Engineer: A phenylalanine sits on one of the target's helices, at a site it shares with loops rich in proline and lysine. The protein is an alkylhydroperoxidase AhpD family core domain-containing protein from Amycolatopsis xylanica.

Target: MNKRIQLTPGTPGPYKAMLALSAEVHSYAENAGLGKLTVELVKLRASQMNGCAFCLDMHSHETLKLGEDPRRIFVLDGWRETELFSDEERAALALTEEITRIGETQSVSDAVYAEATSVLTEDQYRAVAWLAVVINSFNRLAVTSHKPLPRKA

Starting minibinder, 69 residues: GLKEEIKKLLKIVDEDPEFYGAYMMQLLEIVAVDDKDALKIALKWYNGEYKSYDEFEKEMLKVLKEYLQ

This is the structural model for those sequences.
Amino acid sequence: MNKRIQLTPGTPGPYKAMLALSAEVHSYAENAGLGKLTVELVKLRASQMNGCAFCLDMHSHETLKLGEDPRRIFVLDGWRETELFSDEERAALALTEEITRIGETQSVSDAVYAEATSVLTEDQYRAVAWLAVVINSFNRLAVTSHKPLPRKA
Amino acid sequence: GLKEEIKKLLKIVDEDPEFYGAYMMQLLEIVAVDDKDALKIALKWYNGEYKSYDEFEKEMLKVLKEYLQ
């Protein structure tokens, strides 16, 4: 894999602003009562869809620290096919998937919007949408730059 | 906070010298926002200027430990 100029350690000003935004969005999600594992699922799912290995490695570590069941991470790509995810989590996942695909579909469907707002409170819906936008932004920086995973060899 | 996460990382690495992952890099890069020594280490690593991962890891852990002071 070809090395590329890195976009986070070389641009501390923009990175600091993004970290501050992320912290505010996470605080908003907590205050809205969105589950801590739901937040991590949003980040994991967006990272899967964008193919961000660095992000998947990081967020998998974070969610396991919160007590996540590793099996839920292993099957996350097939979340629609199982009963392992709550109604809150399923609403968050569906919305996250469509936000992540906006560049391809140019839409978030009325059906997904209606389901999300029927299950989530208004503030929880806002939190999921903002989280999805923020994680997609981090995914884009890492994938664009071929951000490497550390290796001992 | 950040200092608590760094303490957790240092304990993990002490107990498992083979531990590595994006979590370590994330902590270094967050510290690097306001610490010029941490930034130099991160850039040197990404530029392929370390002789080995072990040399990089020693410098990274040193600067993270100093941040805790």

What kind of evidence do we have?

Analyst: Every structure and binding outcome here is computed, and none is measured. Each design is compared with the parent, the best design up to that point.

Engineer: What does E29S do, in the binder's second helix?

Analyst: It brings a large predicted loss. Binder Glu29 hydrogen-bonds to target Thr8 and forms a salt bridge with target Lys147. Serine is short and uncharged, so it probably cannot link the two, and the model finds no reliable binding arrangement.

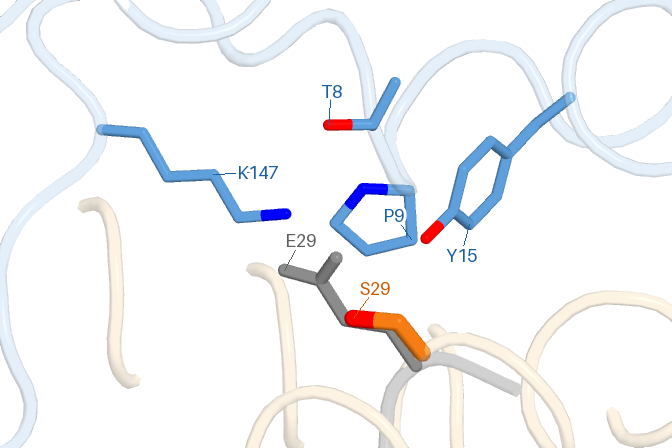
E29S beside target Thr8, Pro9, Tyr15 and Lys147, with the old side chain gray, the new one orange and the target blue. Each close-up shows one of several predicted models, with close polar atoms joined by dashes; the text follows the consensus of the predictions, so the two can differ.

Engineer: And E5Y together with E29G?

Analyst: That design comes out far behind in the prediction, with its placement uncertain. It removes the charges that pair binder Glu5, in the first helix, with target Lys65 and binder Glu29 with target Lys147. Glycine can also weaken a helix, but the effects cannot be separated.

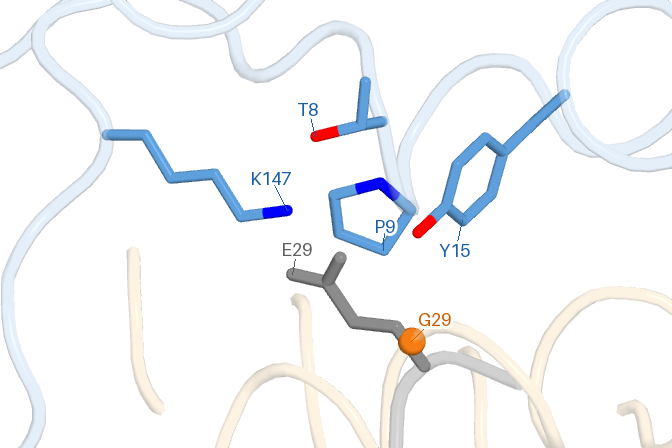
E29G with target Thr8, Pro9, Tyr15 and Lys147.

Engineer: How does F19E fare, in the loop before the second helix?

Analyst: It is expected to reduce affinity. Binder Phe19 rests against target His61, and glutamate replaces that broad ring with a charge that prefers water. Lost packing is a plausible cause, though the new position is unresolved.

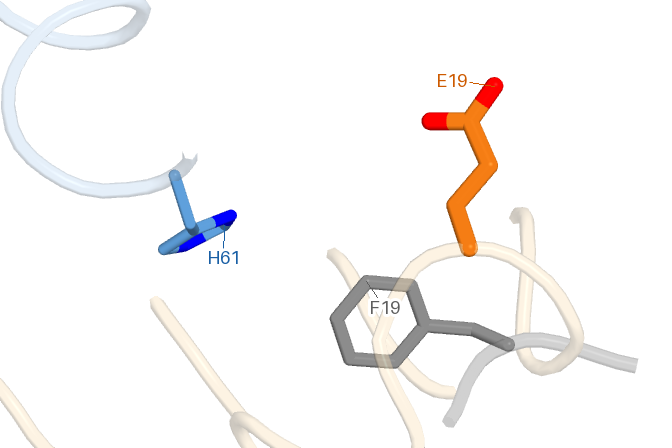
F19E near target His61, overlaid on the parent's pose.

Engineer: What about A22K with L43F?

Analyst: The modelled interface deteriorates sharply, leaving no dependable pose. Binder Ala22, in the second helix, nestles against target Phe54, Asp57 and Met58, and its backbone hydrogen-bonds to Asp57. Binder Leu43, in the third, touches target Pro9. Either larger side chain could crowd the fit.

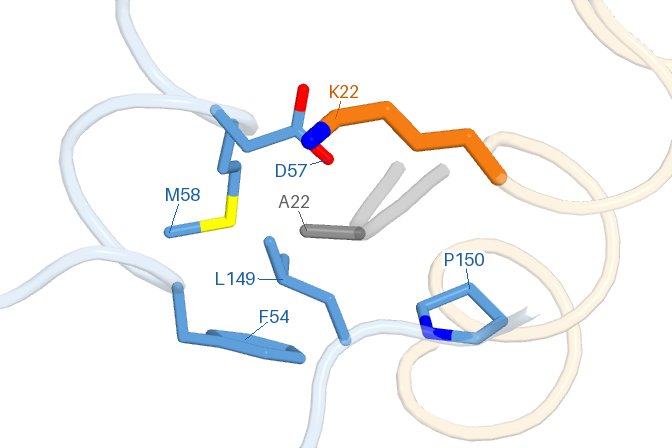
A22K overlaid on the parent's pose, with target Phe54, Asp57 and Met58.

Engineer: Suppose the substitution is V33Q, farther along the second helix.

Analyst: That is a predicted loss. Binder Val33 lies against target Tyr15 and Lys16, whose ring and long carbon chain offer nonpolar surface. A polar glutamine may suit them less well, although no trustworthy pose confirms it.

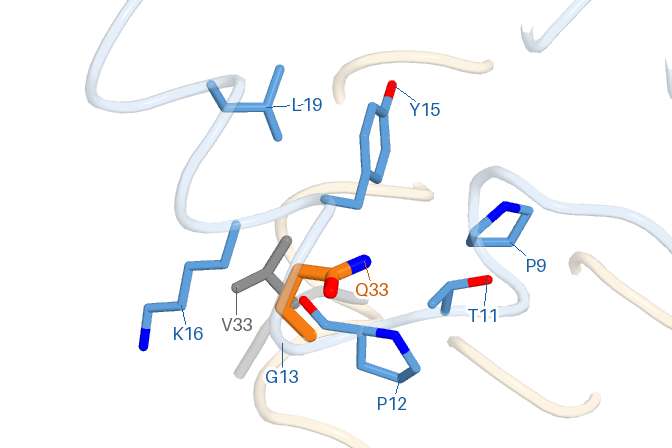
V33Q with target Pro12, Tyr15, Lys16 and Leu19.

Engineer: What happens with M25R and V33I, both in that helix?

Analyst: Together they are predicted to destabilize the complex severely, and the binder has no clear placement. Binder Met25 meets target Phe54 and Pro150, a greasy spot where arginine's charge could be costly. Isoleucine is a milder change beside target Tyr15 and Lys16, but neither substitution is isolated here.

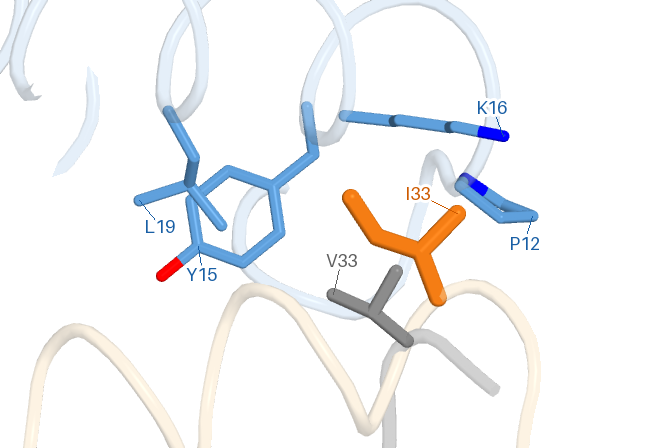
V33I with target Pro12, Tyr15, Lys16 and Leu19.

Engineer: Where does Y46R, in the third helix, leave us?

Analyst: Far behind the parent in the prediction. Binder Tyr46 contacts target Gln6, Pro9 and Pro148 and hydrogen-bonds to Lys147. Aromatic rings sit well against prolines, whereas arginine would bring positive charge near that lysine. This is inference, since the model cannot settle on a pose.

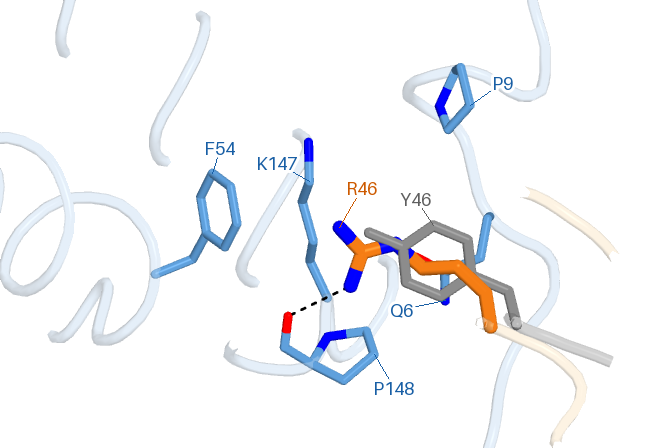
Y46R with target Gln6, Pro9, Lys147 and Pro148.

Engineer: And if A22G is combined with L43A?

Analyst: The pair is expected to reduce affinity greatly, with no convincing arrangement emerging. Glycine removes the binder methyl group facing target Phe54 and Met58, and alanine shortens the reach toward target Pro9. Lost packing at either site, or a floppier helix, could be responsible.

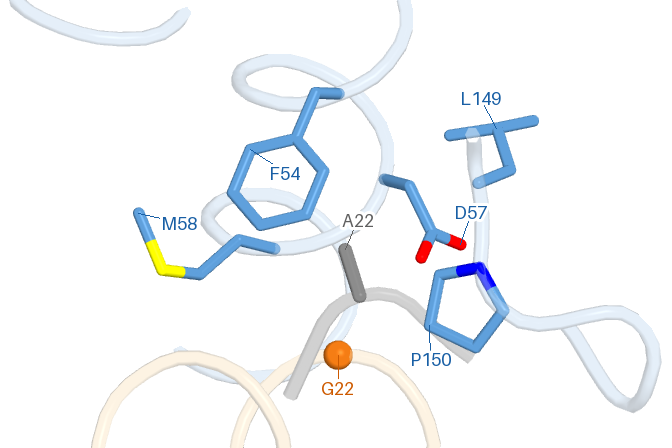
A22G with target Phe54, Asp57 and Met58.

Engineer: How about E29L with L43S?

Analyst: The predicted loss is large, and the geometry is unresolved. Leucine at binder position 29 keeps some bulk but can neither hydrogen-bond to target Thr8 nor pair with Lys147. Serine at 43 also offers target Pro9 less nonpolar surface, so both may contribute.

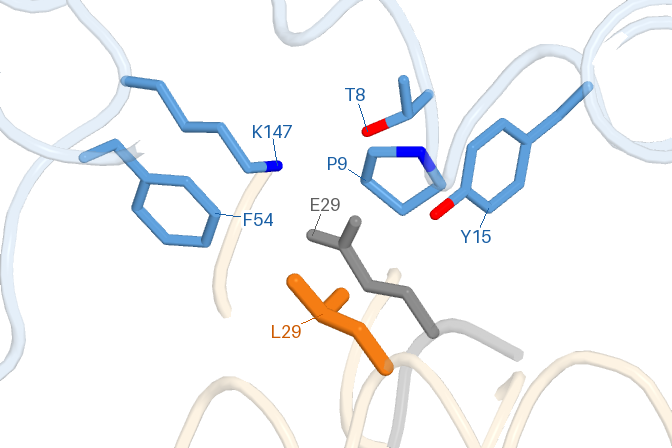
E29L overlaid on the parent's pose, with target Thr8, Pro9 and Lys147.

Engineer: What does the loop substitution E18R do?

Analyst: It comes out behind in the prediction, without a reliable pose. Binder Glu18 only grazes target Lys152, so direct contact explains little. Reversing the charge may create repulsion from the target's basic tail.

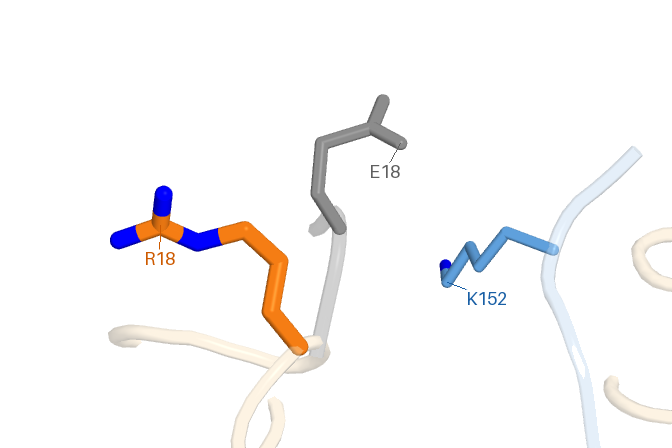
E18R near target Lys152.

Engineer: And I30R, in the second helix?

Analyst: It is expected to enhance affinity, and this design becomes the parent. Binder Arg30 lies against target Leu19 as isoleucine did, presumably using the carbon portion of its side chain. Binder Glu29 gains contact with target Pro9, while binder Glu5 loses its salt bridge to target Lys65. These shifts do not clearly explain the gain.

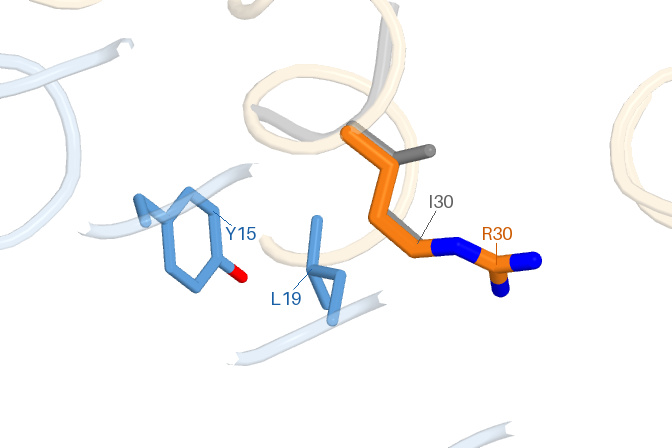
I30R with target Tyr15 and Leu19.

Engineer: What comes of E29D with Y53W?

Analyst: The modelled interface deteriorates badly, and no credible pose remains. Aspartate keeps the charge of binder Glu29 but has less reach toward target Thr8 and Lys147. Tryptophan enlarges binder Tyr53, which lies in the fourth helix against target Arg151 and Lys152. This pair alone cannot tell us which matters.

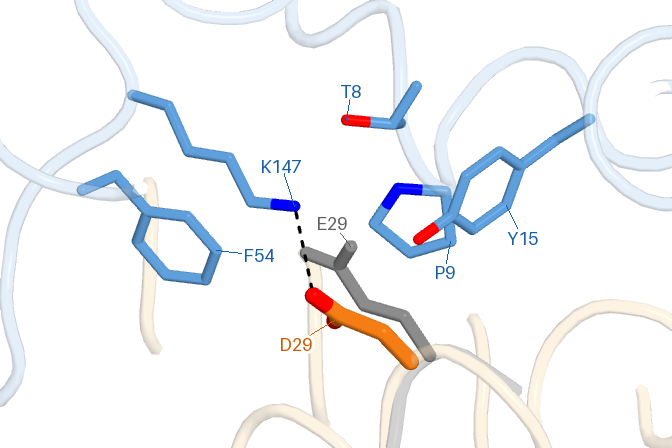
E29D with target Thr8, Pro9, Tyr15 and Lys147.

Engineer: How does L39I compare, in the third helix?

Analyst: It is predicted to destabilize the complex. Binder residue 39 moves from target Pro9 to Pro12, and its helix gains contacts, including a backbone hydrogen bond from binder Asn47 to target Lys3. However, binder Pro17, Tyr20 and Tyr23 lose contact with target Lys152, Pro150 and His61, respectively. The different branching may tilt the binder.

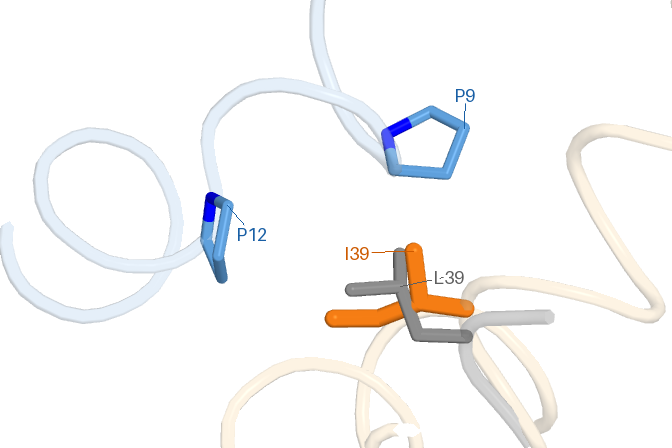
L39I with target Pro9 and Pro12.

Engineer: What about D34P, at the end of the second helix?

Analyst: It gives a large predicted loss and an uncertain placement. Binder Asp34 forms a salt bridge with target Lys16. Proline removes that charge and also lacks the backbone amide hydrogen a helix uses, so distortion is another possible cause.

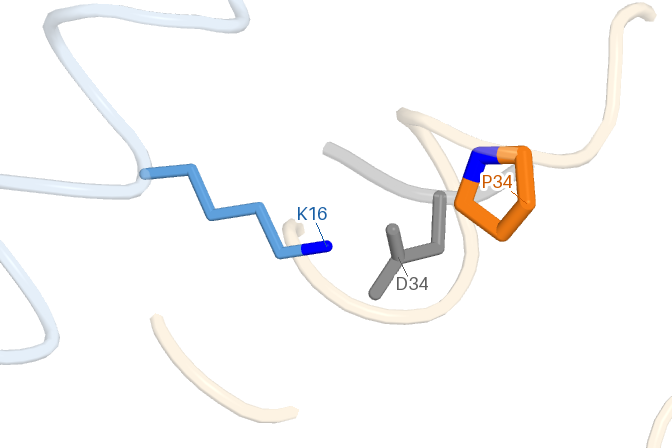
D34P near target Lys16.

Engineer: And L43M paired with Y53W?

Analyst: The modelled interface improves, so both are carried forward. Binder Met43 keeps target Pro9 and adds Gly10, while binder Trp53 contacts target Pro150 and Lys152, where tyrosine met Arg151 and Lys152. Binder Pro17 loses its backbone hydrogen bond to target Lys152. A flexible chain and a broader ring may fit these loops better, though neither earns the credit alone.

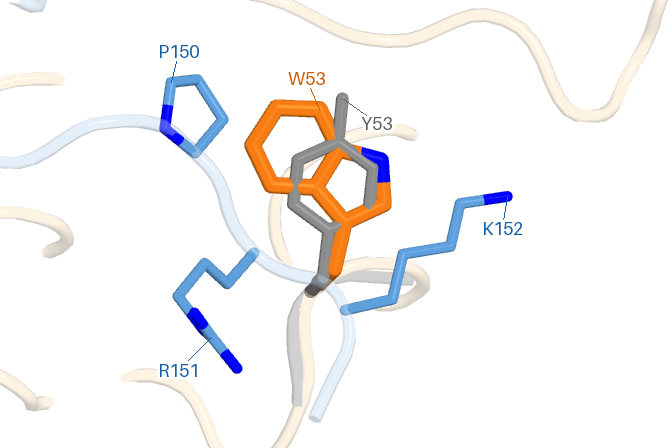
Y53W with target Pro150, Arg151 and Lys152.

Engineer: What does E29D do by itself on this parent?

Analyst: It falls far behind in the prediction. Binder Asp29 retains the salt bridge to target Lys147 and touches Pro9 and Tyr15, but loses the Thr8 hydrogen bond. Binder Ala32 gains target Pro9, while binder Tyr20 comes away from target Pro150, Arg151 and Lys152. Charge alone seems insufficient, and the shorter side chain may pull the binder out of position.

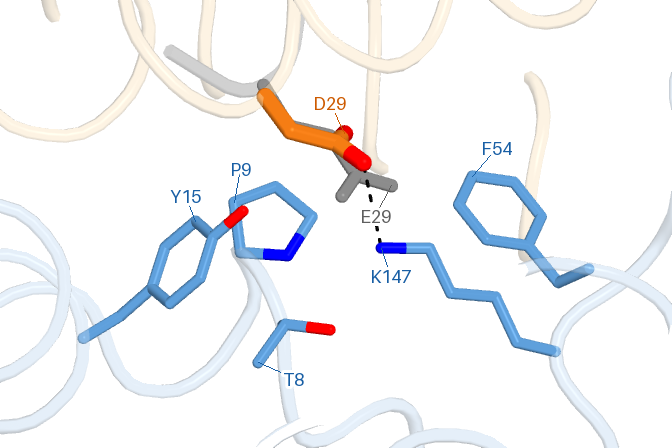
E29D with target Thr8, Pro9, Tyr15 and Lys147.

Engineer: How does L39M turn out?

Analyst: It is expected to reduce affinity. Binder Met39 keeps target Pro9 and adds Pro12, yet binder Tyr20 loses target Pro150 and Lys152, and binder Tyr23 loses target His61. As with isoleucine, reaching Pro12 accompanies losses elsewhere, suggesting that leucine's shape helps seat the binder.

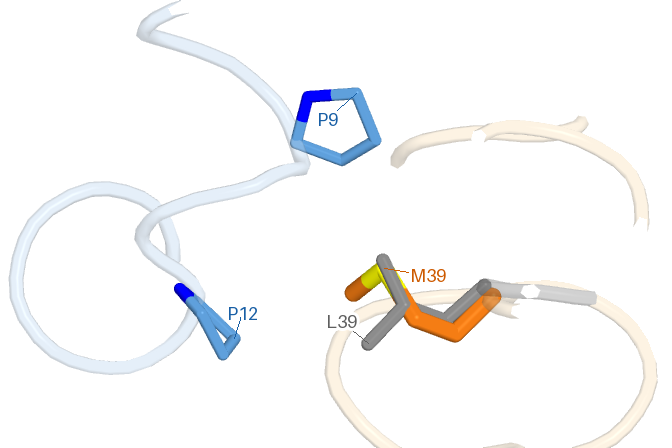
L39M with target Pro9 and Pro12.

Engineer: What about Y23K with V33I, both in the second helix?

Analyst: That design comes out ahead in the prediction and becomes the parent. Binder Tyr23 touched target His61 and Glu62 and hydrogen-bonded to Lys65. Lysine instead lies along target Met58 and forms a salt bridge with Glu62, complementing that acid. Binder Ile33 keeps valine's contacts with target Tyr15 and Lys16.

Elsewhere, binder Pro17 regains its hydrogen bond to target Lys152, binder Arg30 adds target Tyr15, and binder Trp53 adds target Arg151. Binder Asp34 loses target Lys16, so that bridge appears dispensable. The credit cannot be divided, but isoleucine's acceptance here points toward M25R as the trouble in the earlier pair.

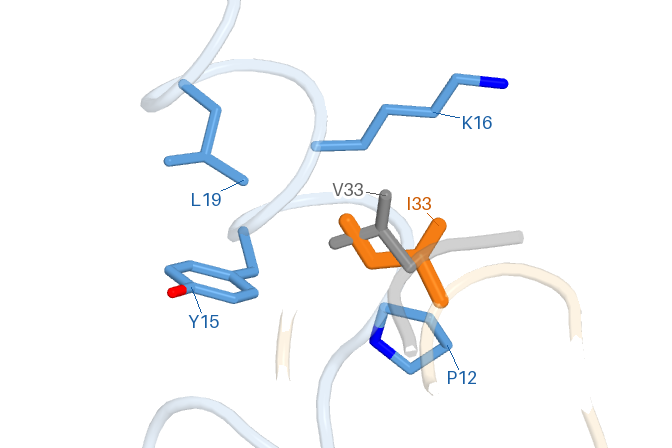
V33I with target Pro12, Tyr15, Lys16 and Leu19.

Engineer: Which design is best overall?

Analyst: The one carrying Y23K, I30R, V33I, L43M and Y53W. It comes out far ahead of the start in the prediction, with a confidently modelled interface.

Final sequence: GLKEEIKKLLKIVDEDPEFYGAKMMQLLERVAIDDKDALKIAMKWYNGEYKSWDEFEKEMLKVLKEYLQ

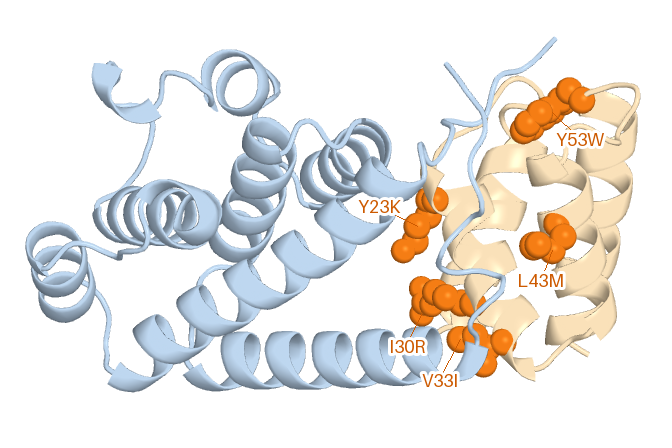
The whole final complex, with the target pale blue, the binder pale orange and side chains that differ from the start as orange spheres.

Engineer: So what does this target want from a binder?

Analyst: The predictions favor glutamate at binder position 29, long enough to engage both target Thr8 and Lys147, and tyrosine at 46 against the target's Pro9, Lys147 and Pro148. They favor leucine at 39 beside target Pro9 and a nonpolar residue at 33 against target Tyr15 and Lys16. Arginine suits binder position 30, over target Tyr15 and Leu19.

Evidence from paired substitutions is less direct, but supports binder Ala22 and Met25 around target Phe54, binder Lys23 opposite target Glu62, and binder Met43 on target Pro9. The target's tail, from Pro150 to Lys152, is met by aromatic binder residues at 20 and 53, and in the final model binder Glu18 pairs with target Lys152.

The predictions disfavor shortening or neutralizing binder Glu29, placing arginine at 18, 46 and probably 25, swapping Phe19 for an acid, or putting proline at 34. They also warn against gaining a local contact at the cost of the binder's hold on the target's tail.